Engineer: The target is a GNAT family acetyltransferase from Halapricum, possibly one domain of it: MTVREIRADDRDRLREIQQAVLSDPSPSVLAAALDGPLFGLVAEDSGAVVGYLLAVIGETRTYVPELAVAADTQRRGHGSALLAAAIDRLCERSVRTVRLTTRADDPAARAFYEQQGFESVERIPDHYDDADGVVYERRIDG

The starting nanobody, numbered sequentially along the chain, is: DVQLVESGGGLVQPGGSLRLSCAASESLFSGLQSAWYRQGPGEQRELVAVIRFDGSIKYADSVKGRFTISRDNAKNMVYLLMSNLRPEDTAVYYCNRYGIAPWGQGTQVTVSS

Analyst: All structures and effects here come from comparing computed models, not from measurements.

Engineer: What does A to R at position 101, in CDR3, do?

Analyst: It ranks worse than the starting design. The alanine only grazes the target's R61, R99 and E122, and the mutant has no reliable placement. Repulsion from those two arginines is a possible cause.

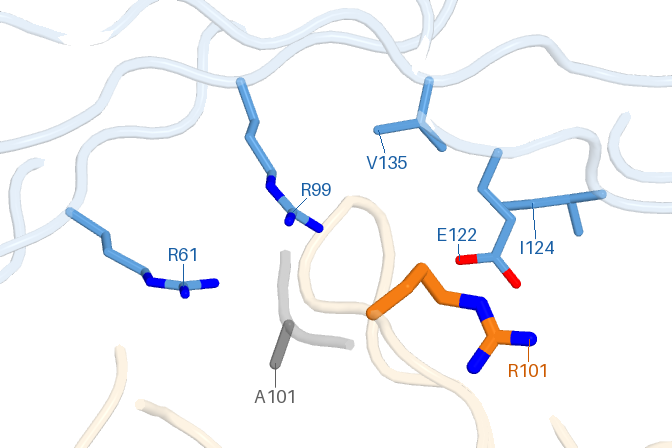
A to R at position 101 near target R61, R99 and E122, with the old side chain gray, the new one orange and target residues blue. Here and below, any dashes link polar atoms that lie close in one sampled model; a bond that most other predictions lack is treated as absent in the text.

Engineer: And G to V at position 31, in CDR1?

Analyst: Predicted affinity is essentially unchanged, so the start remains the running best. Glycine has no stable contact, whereas valine rests against the target's L38. But the binder's F29 loses target A32 and L38, so the gains and losses may cancel.

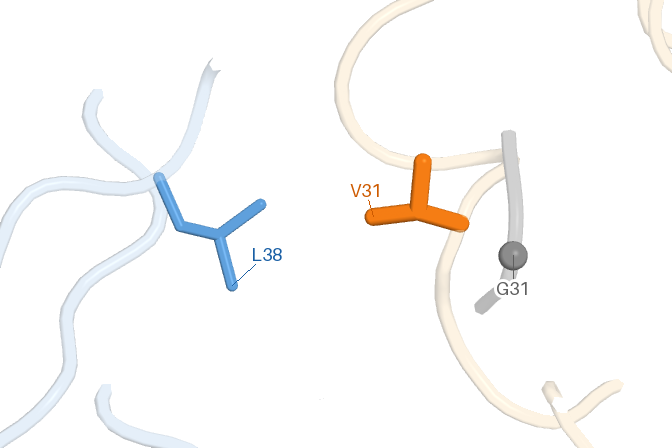
G to V at position 31, with target L38.

Engineer: How about R to N at position 52, in CDR2?

Analyst: The mutant ranks worse. The arginine forms a salt bridge with the target's loop residue D129, which a short, neutral asparagine cannot do. That loss may matter, though the new binding mode is uncertain.

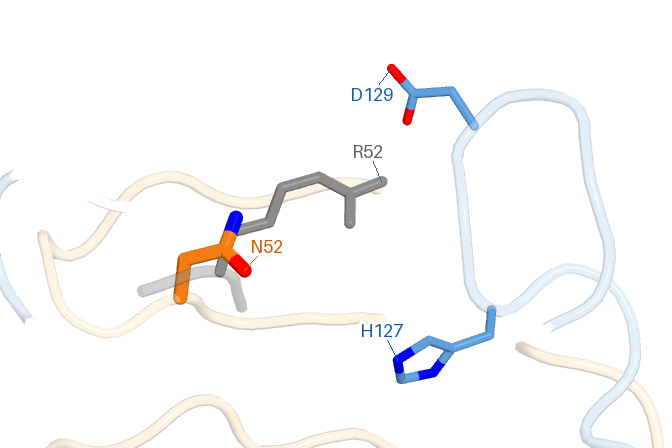
R to N at position 52, with target H127 and D129.

Engineer: Suppose E to R at position 26, in CDR1, comes with I to Q at position 100, in CDR3.

Analyst: Predicted affinity decreases. The binder's E26 lies against the like-charged target E59, while its I100 touches target Y63 and makes a backbone hydrogen bond to target R61. With no dependable model of the mutant complex, neither edit can be singled out.

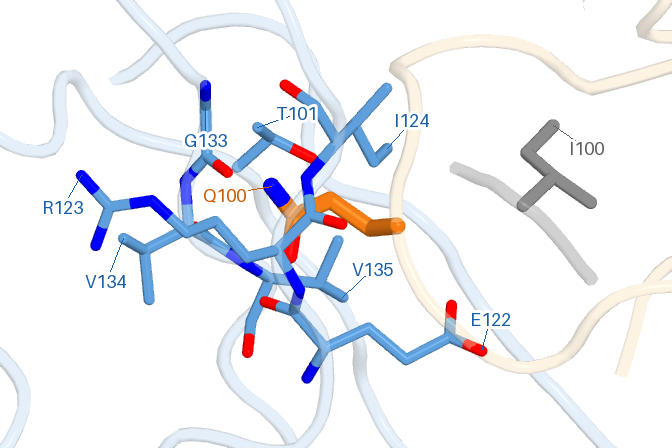
I to Q at position 100, overlaid on the earlier design's pose, with target T101, E122 and I124.

Engineer: What about Q to Y at position 33, in CDR1?

Analyst: It ranks worse, so the starting design stays. Glutamine only brushes the target's H127, and the tyrosine's position is unresolved. The contacts don't explain the drop.

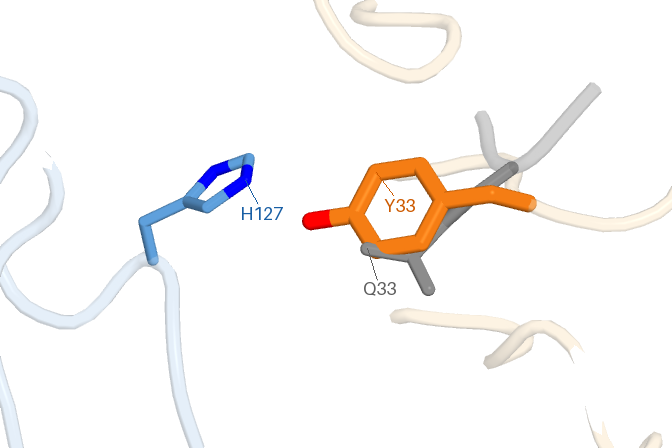
Q to Y at position 33, with target H127.

Engineer: And F to Y at position 29, also in CDR1?

Analyst: Predicted affinity increases sharply, making this the running best. Phenylalanine lies against the target's hydrophobic A32, L38 and V56. Tyrosine keeps only L38, while the binder's framework W103 gains a backbone hydrogen bond to target E122. The added hydroxyl may shift how the nanobody sits, but the local contacts don't account for so large a gain.

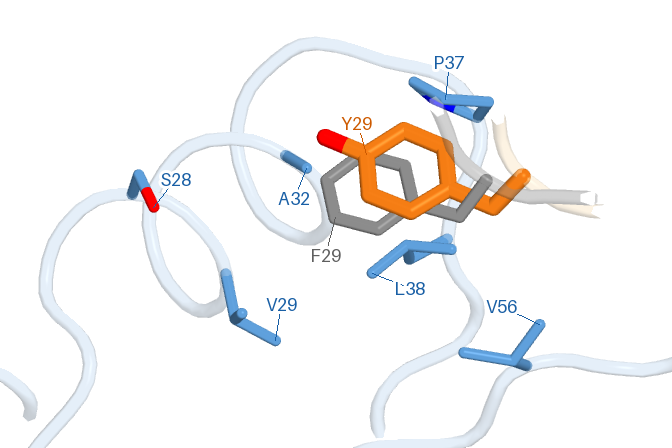
F to Y at position 29, with target A32, L38 and V56.

Engineer: Keeping Y29, what happens with G to N at position 99 and P to E at position 102, both in CDR3?

Analyst: The pair ranks far worse. Glycine's backbone bonds to the target's R99, and proline leans on the same residue. Asparagine instead meets target Y63 and T101, and glutamate forms a salt bridge with target R61. The binder's Y98 also loses its backbone bond to target Y63. This suggests a displaced CDR3, though either edit could be responsible.

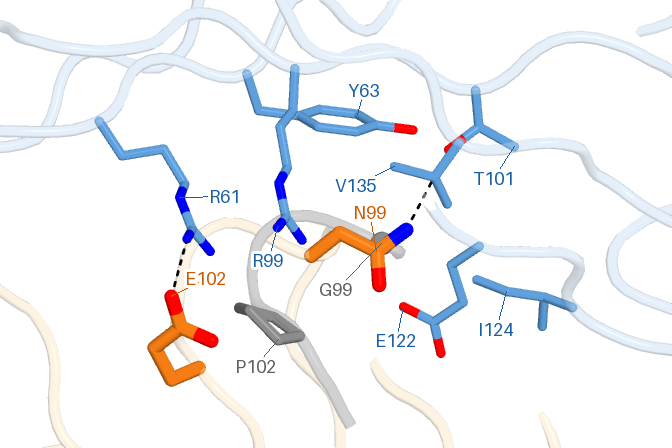
G to N at position 99 and P to E at position 102, with target R61, Y63, R99 and T101.

Engineer: What about E to P at position 26 with Y to R at position 98, in CDR3?

Analyst: The ranking hardly moves, and neither edit is kept. Proline gives up the glutamate's hydrogen bond to the backbone of target E59, but also removes the like-charge pairing. Arginine retains the tyrosine's backbone bond to target Y63 and its contact with H127, adding hydrogen bonds to target T101 and P65. Opposing effects could be hidden here.

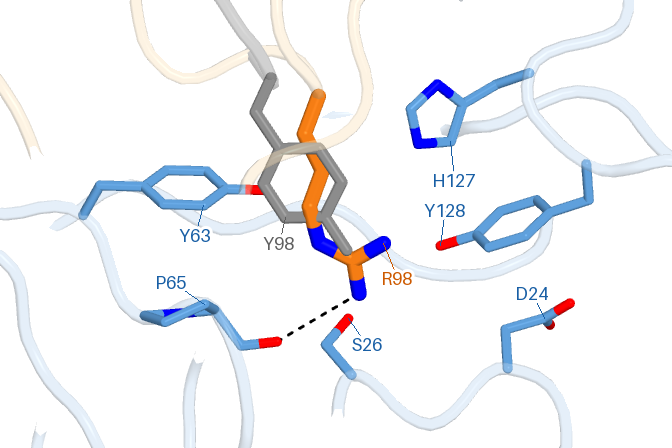
Y to R at position 98, with target Y63, P65 and H127.

Engineer: And Y to S at position 98 alone?

Analyst: This ranks better and becomes the running best. Serine gives up the ring's packing on target P65 and H127, but its backbone bonds to both Y63 and T101 in the target's strands. The binder's L32 now reaches target Y63, and its Q33 hydrogen-bonds to target H127. A smaller side chain plausibly lets these neighbours settle in.

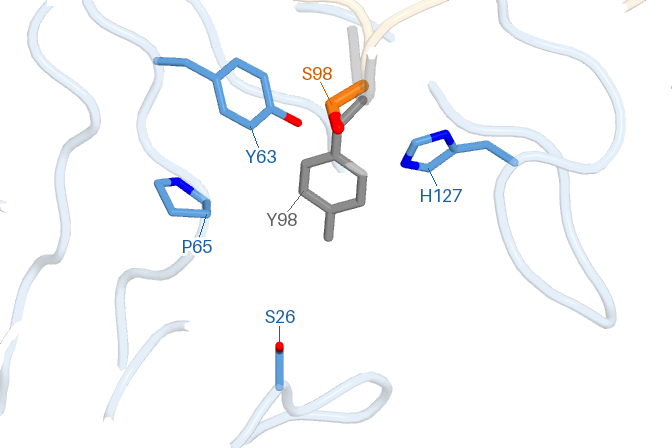
Y to S at position 98, with target Y63, P65 and H127.

Engineer: With Y29 and S98 in place, what about F to L at position 53, in CDR2, plus I to D at position 100?

Analyst: Predicted affinity increases, and both edits join the running best. Leucine keeps target S26 but loses the phenylalanine's contacts with S28, V29 and P65. Aspartate still touches target Y63, and replaces isoleucine's backbone bond and packing at target R61 with a salt bridge. The binder's E26 also pairs with that arginine, while its D1 lets go. Charge matching is an appealing explanation, but this mutant cannot separate the edits.

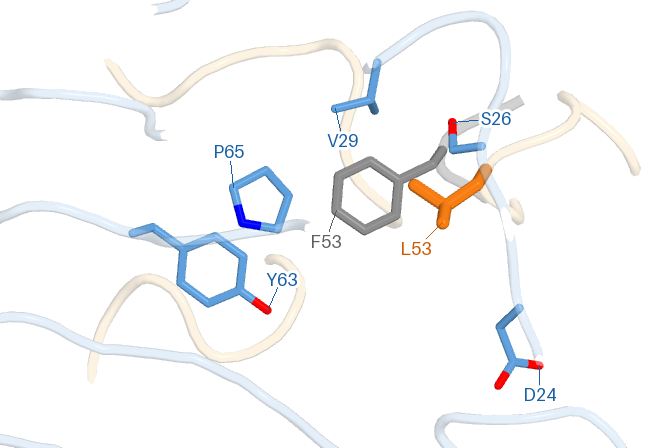
F to L at position 53, with target S26, V29 and P65.

Engineer: How does L to R at position 28, in CDR1, fare?

Analyst: It ranks far worse. Leucine barely reaches the target's R61. Arginine lies against target G58, and the binder's E26 loses its hydrogen bonds to target E59 and T60. A positive charge near the target's R61 may unsettle this region.

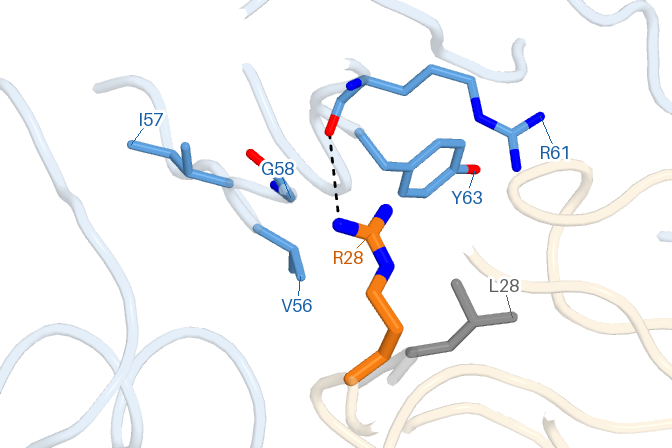
L to R at position 28, with target G58 and R61.

Engineer: And L to Y at position 53?

Analyst: Predicted affinity holds level, so leucine stays. Tyrosine keeps target S26 and adds V29, but the binder's R52 loses a bond to the backbone of target D126, and its K58 loses a salt bridge to target D129. The extra ring contact seems to bring no net benefit.

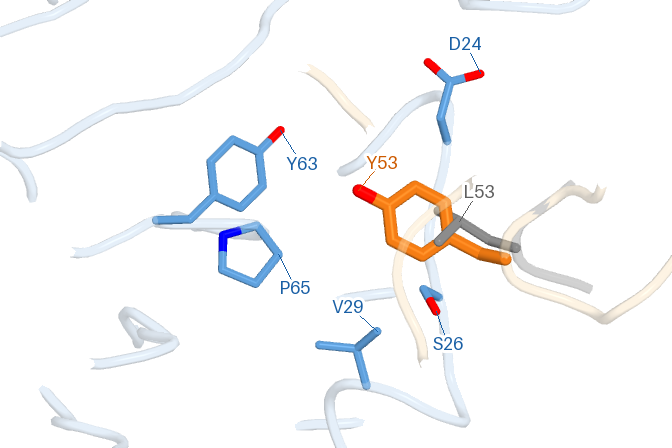
L to Y at position 53, with target S26 and V29.

Engineer: What does D to L at position 100 do?

Analyst: Predicted affinity decreases. Leucine still touches target Y63, but offers target R61 a backbone hydrogen bond in place of the salt bridge. The binder's E26 also loses its bridge to that arginine, although its D1 regains one. With only this position changed, the result supports a preference for a negative charge here.

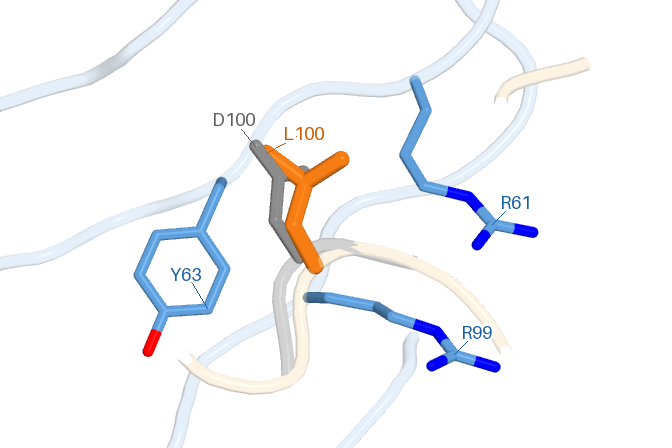
D to L at position 100, with target R61 and Y63.

Engineer: And G to A at position 99?

Analyst: The mutant ranks far worse. Alanine touches target V135, but glycine's backbone bond to target R99 is gone, as it is with asparagine. Since a mere methyl group does this, the position probably needs glycine's small size or backbone freedom.

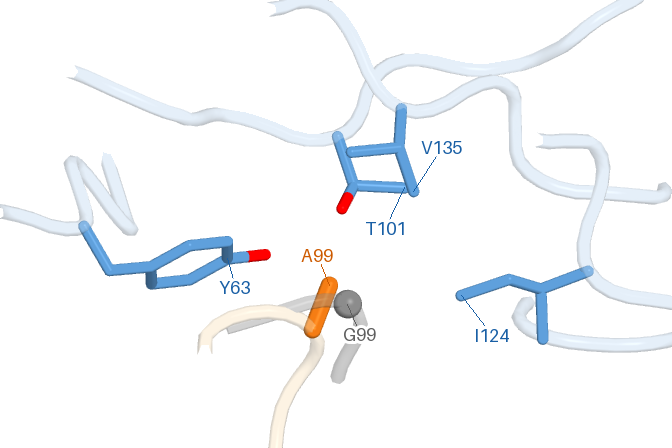
G to A at position 99, with target Y63, T101 and V135.

Engineer: What about S to R at position 98?

Analyst: Predicted affinity falls steeply. Serine's backbone bonds to target Y63 and T101 disappear, and arginine only skims Y63. Arginine makes those bonds in the earlier mutant with P26, so its fit apparently depends on the surrounding residues. That comparison is also against tyrosine, which ranks below serine.

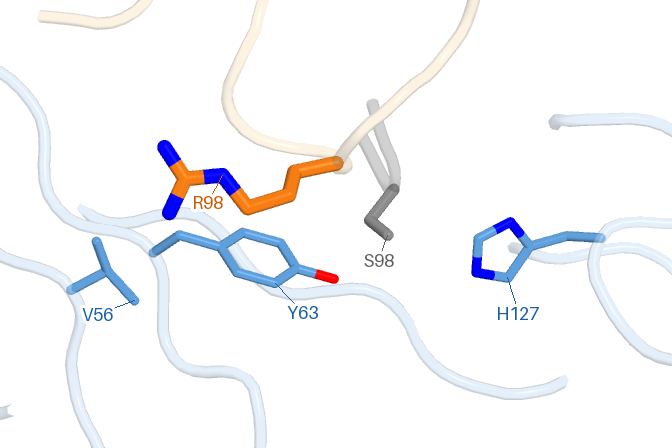
S to R at position 98, with target Y63 and H127.

Engineer: Suppose G to L at position 31 comes with Q to W at position 33.

Analyst: Together they rank far worse. Glycine only brushes target V29, and leucine does little more along the helix carrying S28, V29 and A32. Tryptophan keeps glutamine's packing and its bond to the backbone of target H127, but loses the bond to the histidine side chain. That loss or added bulk may contribute, but the blame can't be divided.

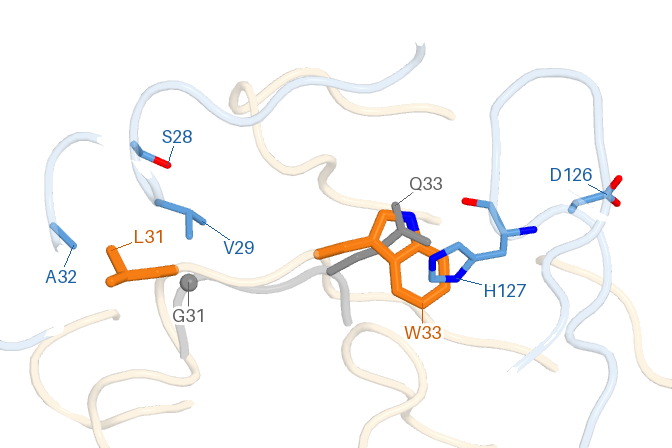
G to L at position 31 and Q to W at position 33, with target S28, V29, A32 and H127.

Engineer: How about K to I at position 58, in CDR2?

Analyst: There is a large decrease in predicted affinity. Lysine forms a salt bridge with target D129, which isoleucine hardly reaches, and the binder's E26 also loses its bridge to target R61. As with the binder's R52, a long, positive side chain seems to suit that aspartate.

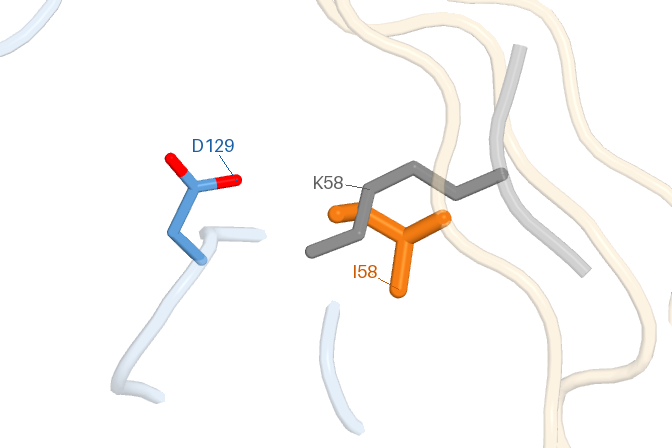
K to I at position 58, with target D129.

Engineer: And G to Y at position 31?

Analyst: It ranks far worse. Glycine sits at the edge of target V29, and the mutant yields no trustworthy arrangement. Valine is tolerated in the starting design, so there may be room for a modest side chain but not a large ring.

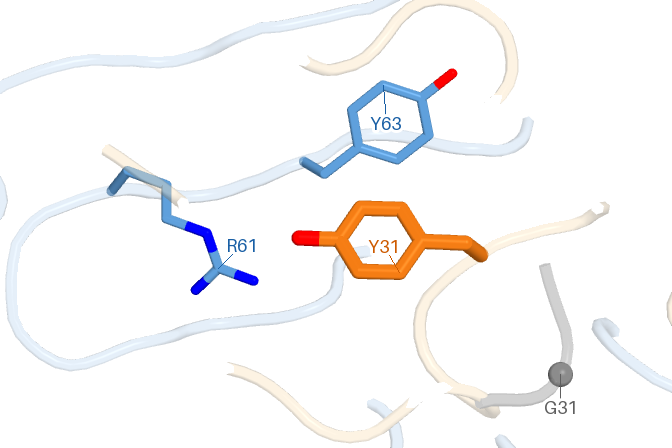
G to Y at position 31, overlaid on the earlier design's pose, with target R61 and Y63.

Engineer: Which design is best overall?

Analyst: The one carrying Y29, L53, S98 and D100. It ranks far better than the start, with a confidently predicted interface. Its sequence is: DVQLVESGGGLVQPGGSLRLSCAASESLYSGLQSAWYRQGPGEQRELVAVIRLDGSIKYADSVKGRFTISRDNAKNMVYLLMSNLRPEDTAVYYCNRSGDAPWGQGTQVTVSS

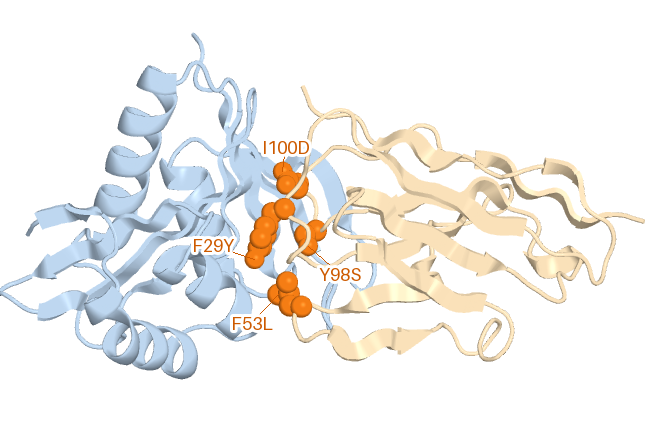
The final complex, with the target pale blue, the binder pale orange and side chains that differ from the start as orange spheres.

Engineer: So what does this target want from a binder?

Analyst: The predictions favor a CDR3 lying close against the target's strands: serine at 98 and glycine at 99, bonding through their backbones to target Y63, T101 and R99, then aspartate at 100 facing target R61. In CDR1, they favor tyrosine at 29 against target L38 and V56, and glutamine at 33 bonding to target H127. In CDR2, they favor R52 and K58 pairing with target D129, while position 53 accepts leucine or tyrosine. The binder's framework Y37 and W103 cover target I124, though no edit tests them.

The predictions disfavor arginine at binder positions 28 and 101, near the target's own arginines, and at 98 in the final design. They also argue against large rings at 31 or 33, replacing glycine at 99, and removing the charges at 52, 58 or 100.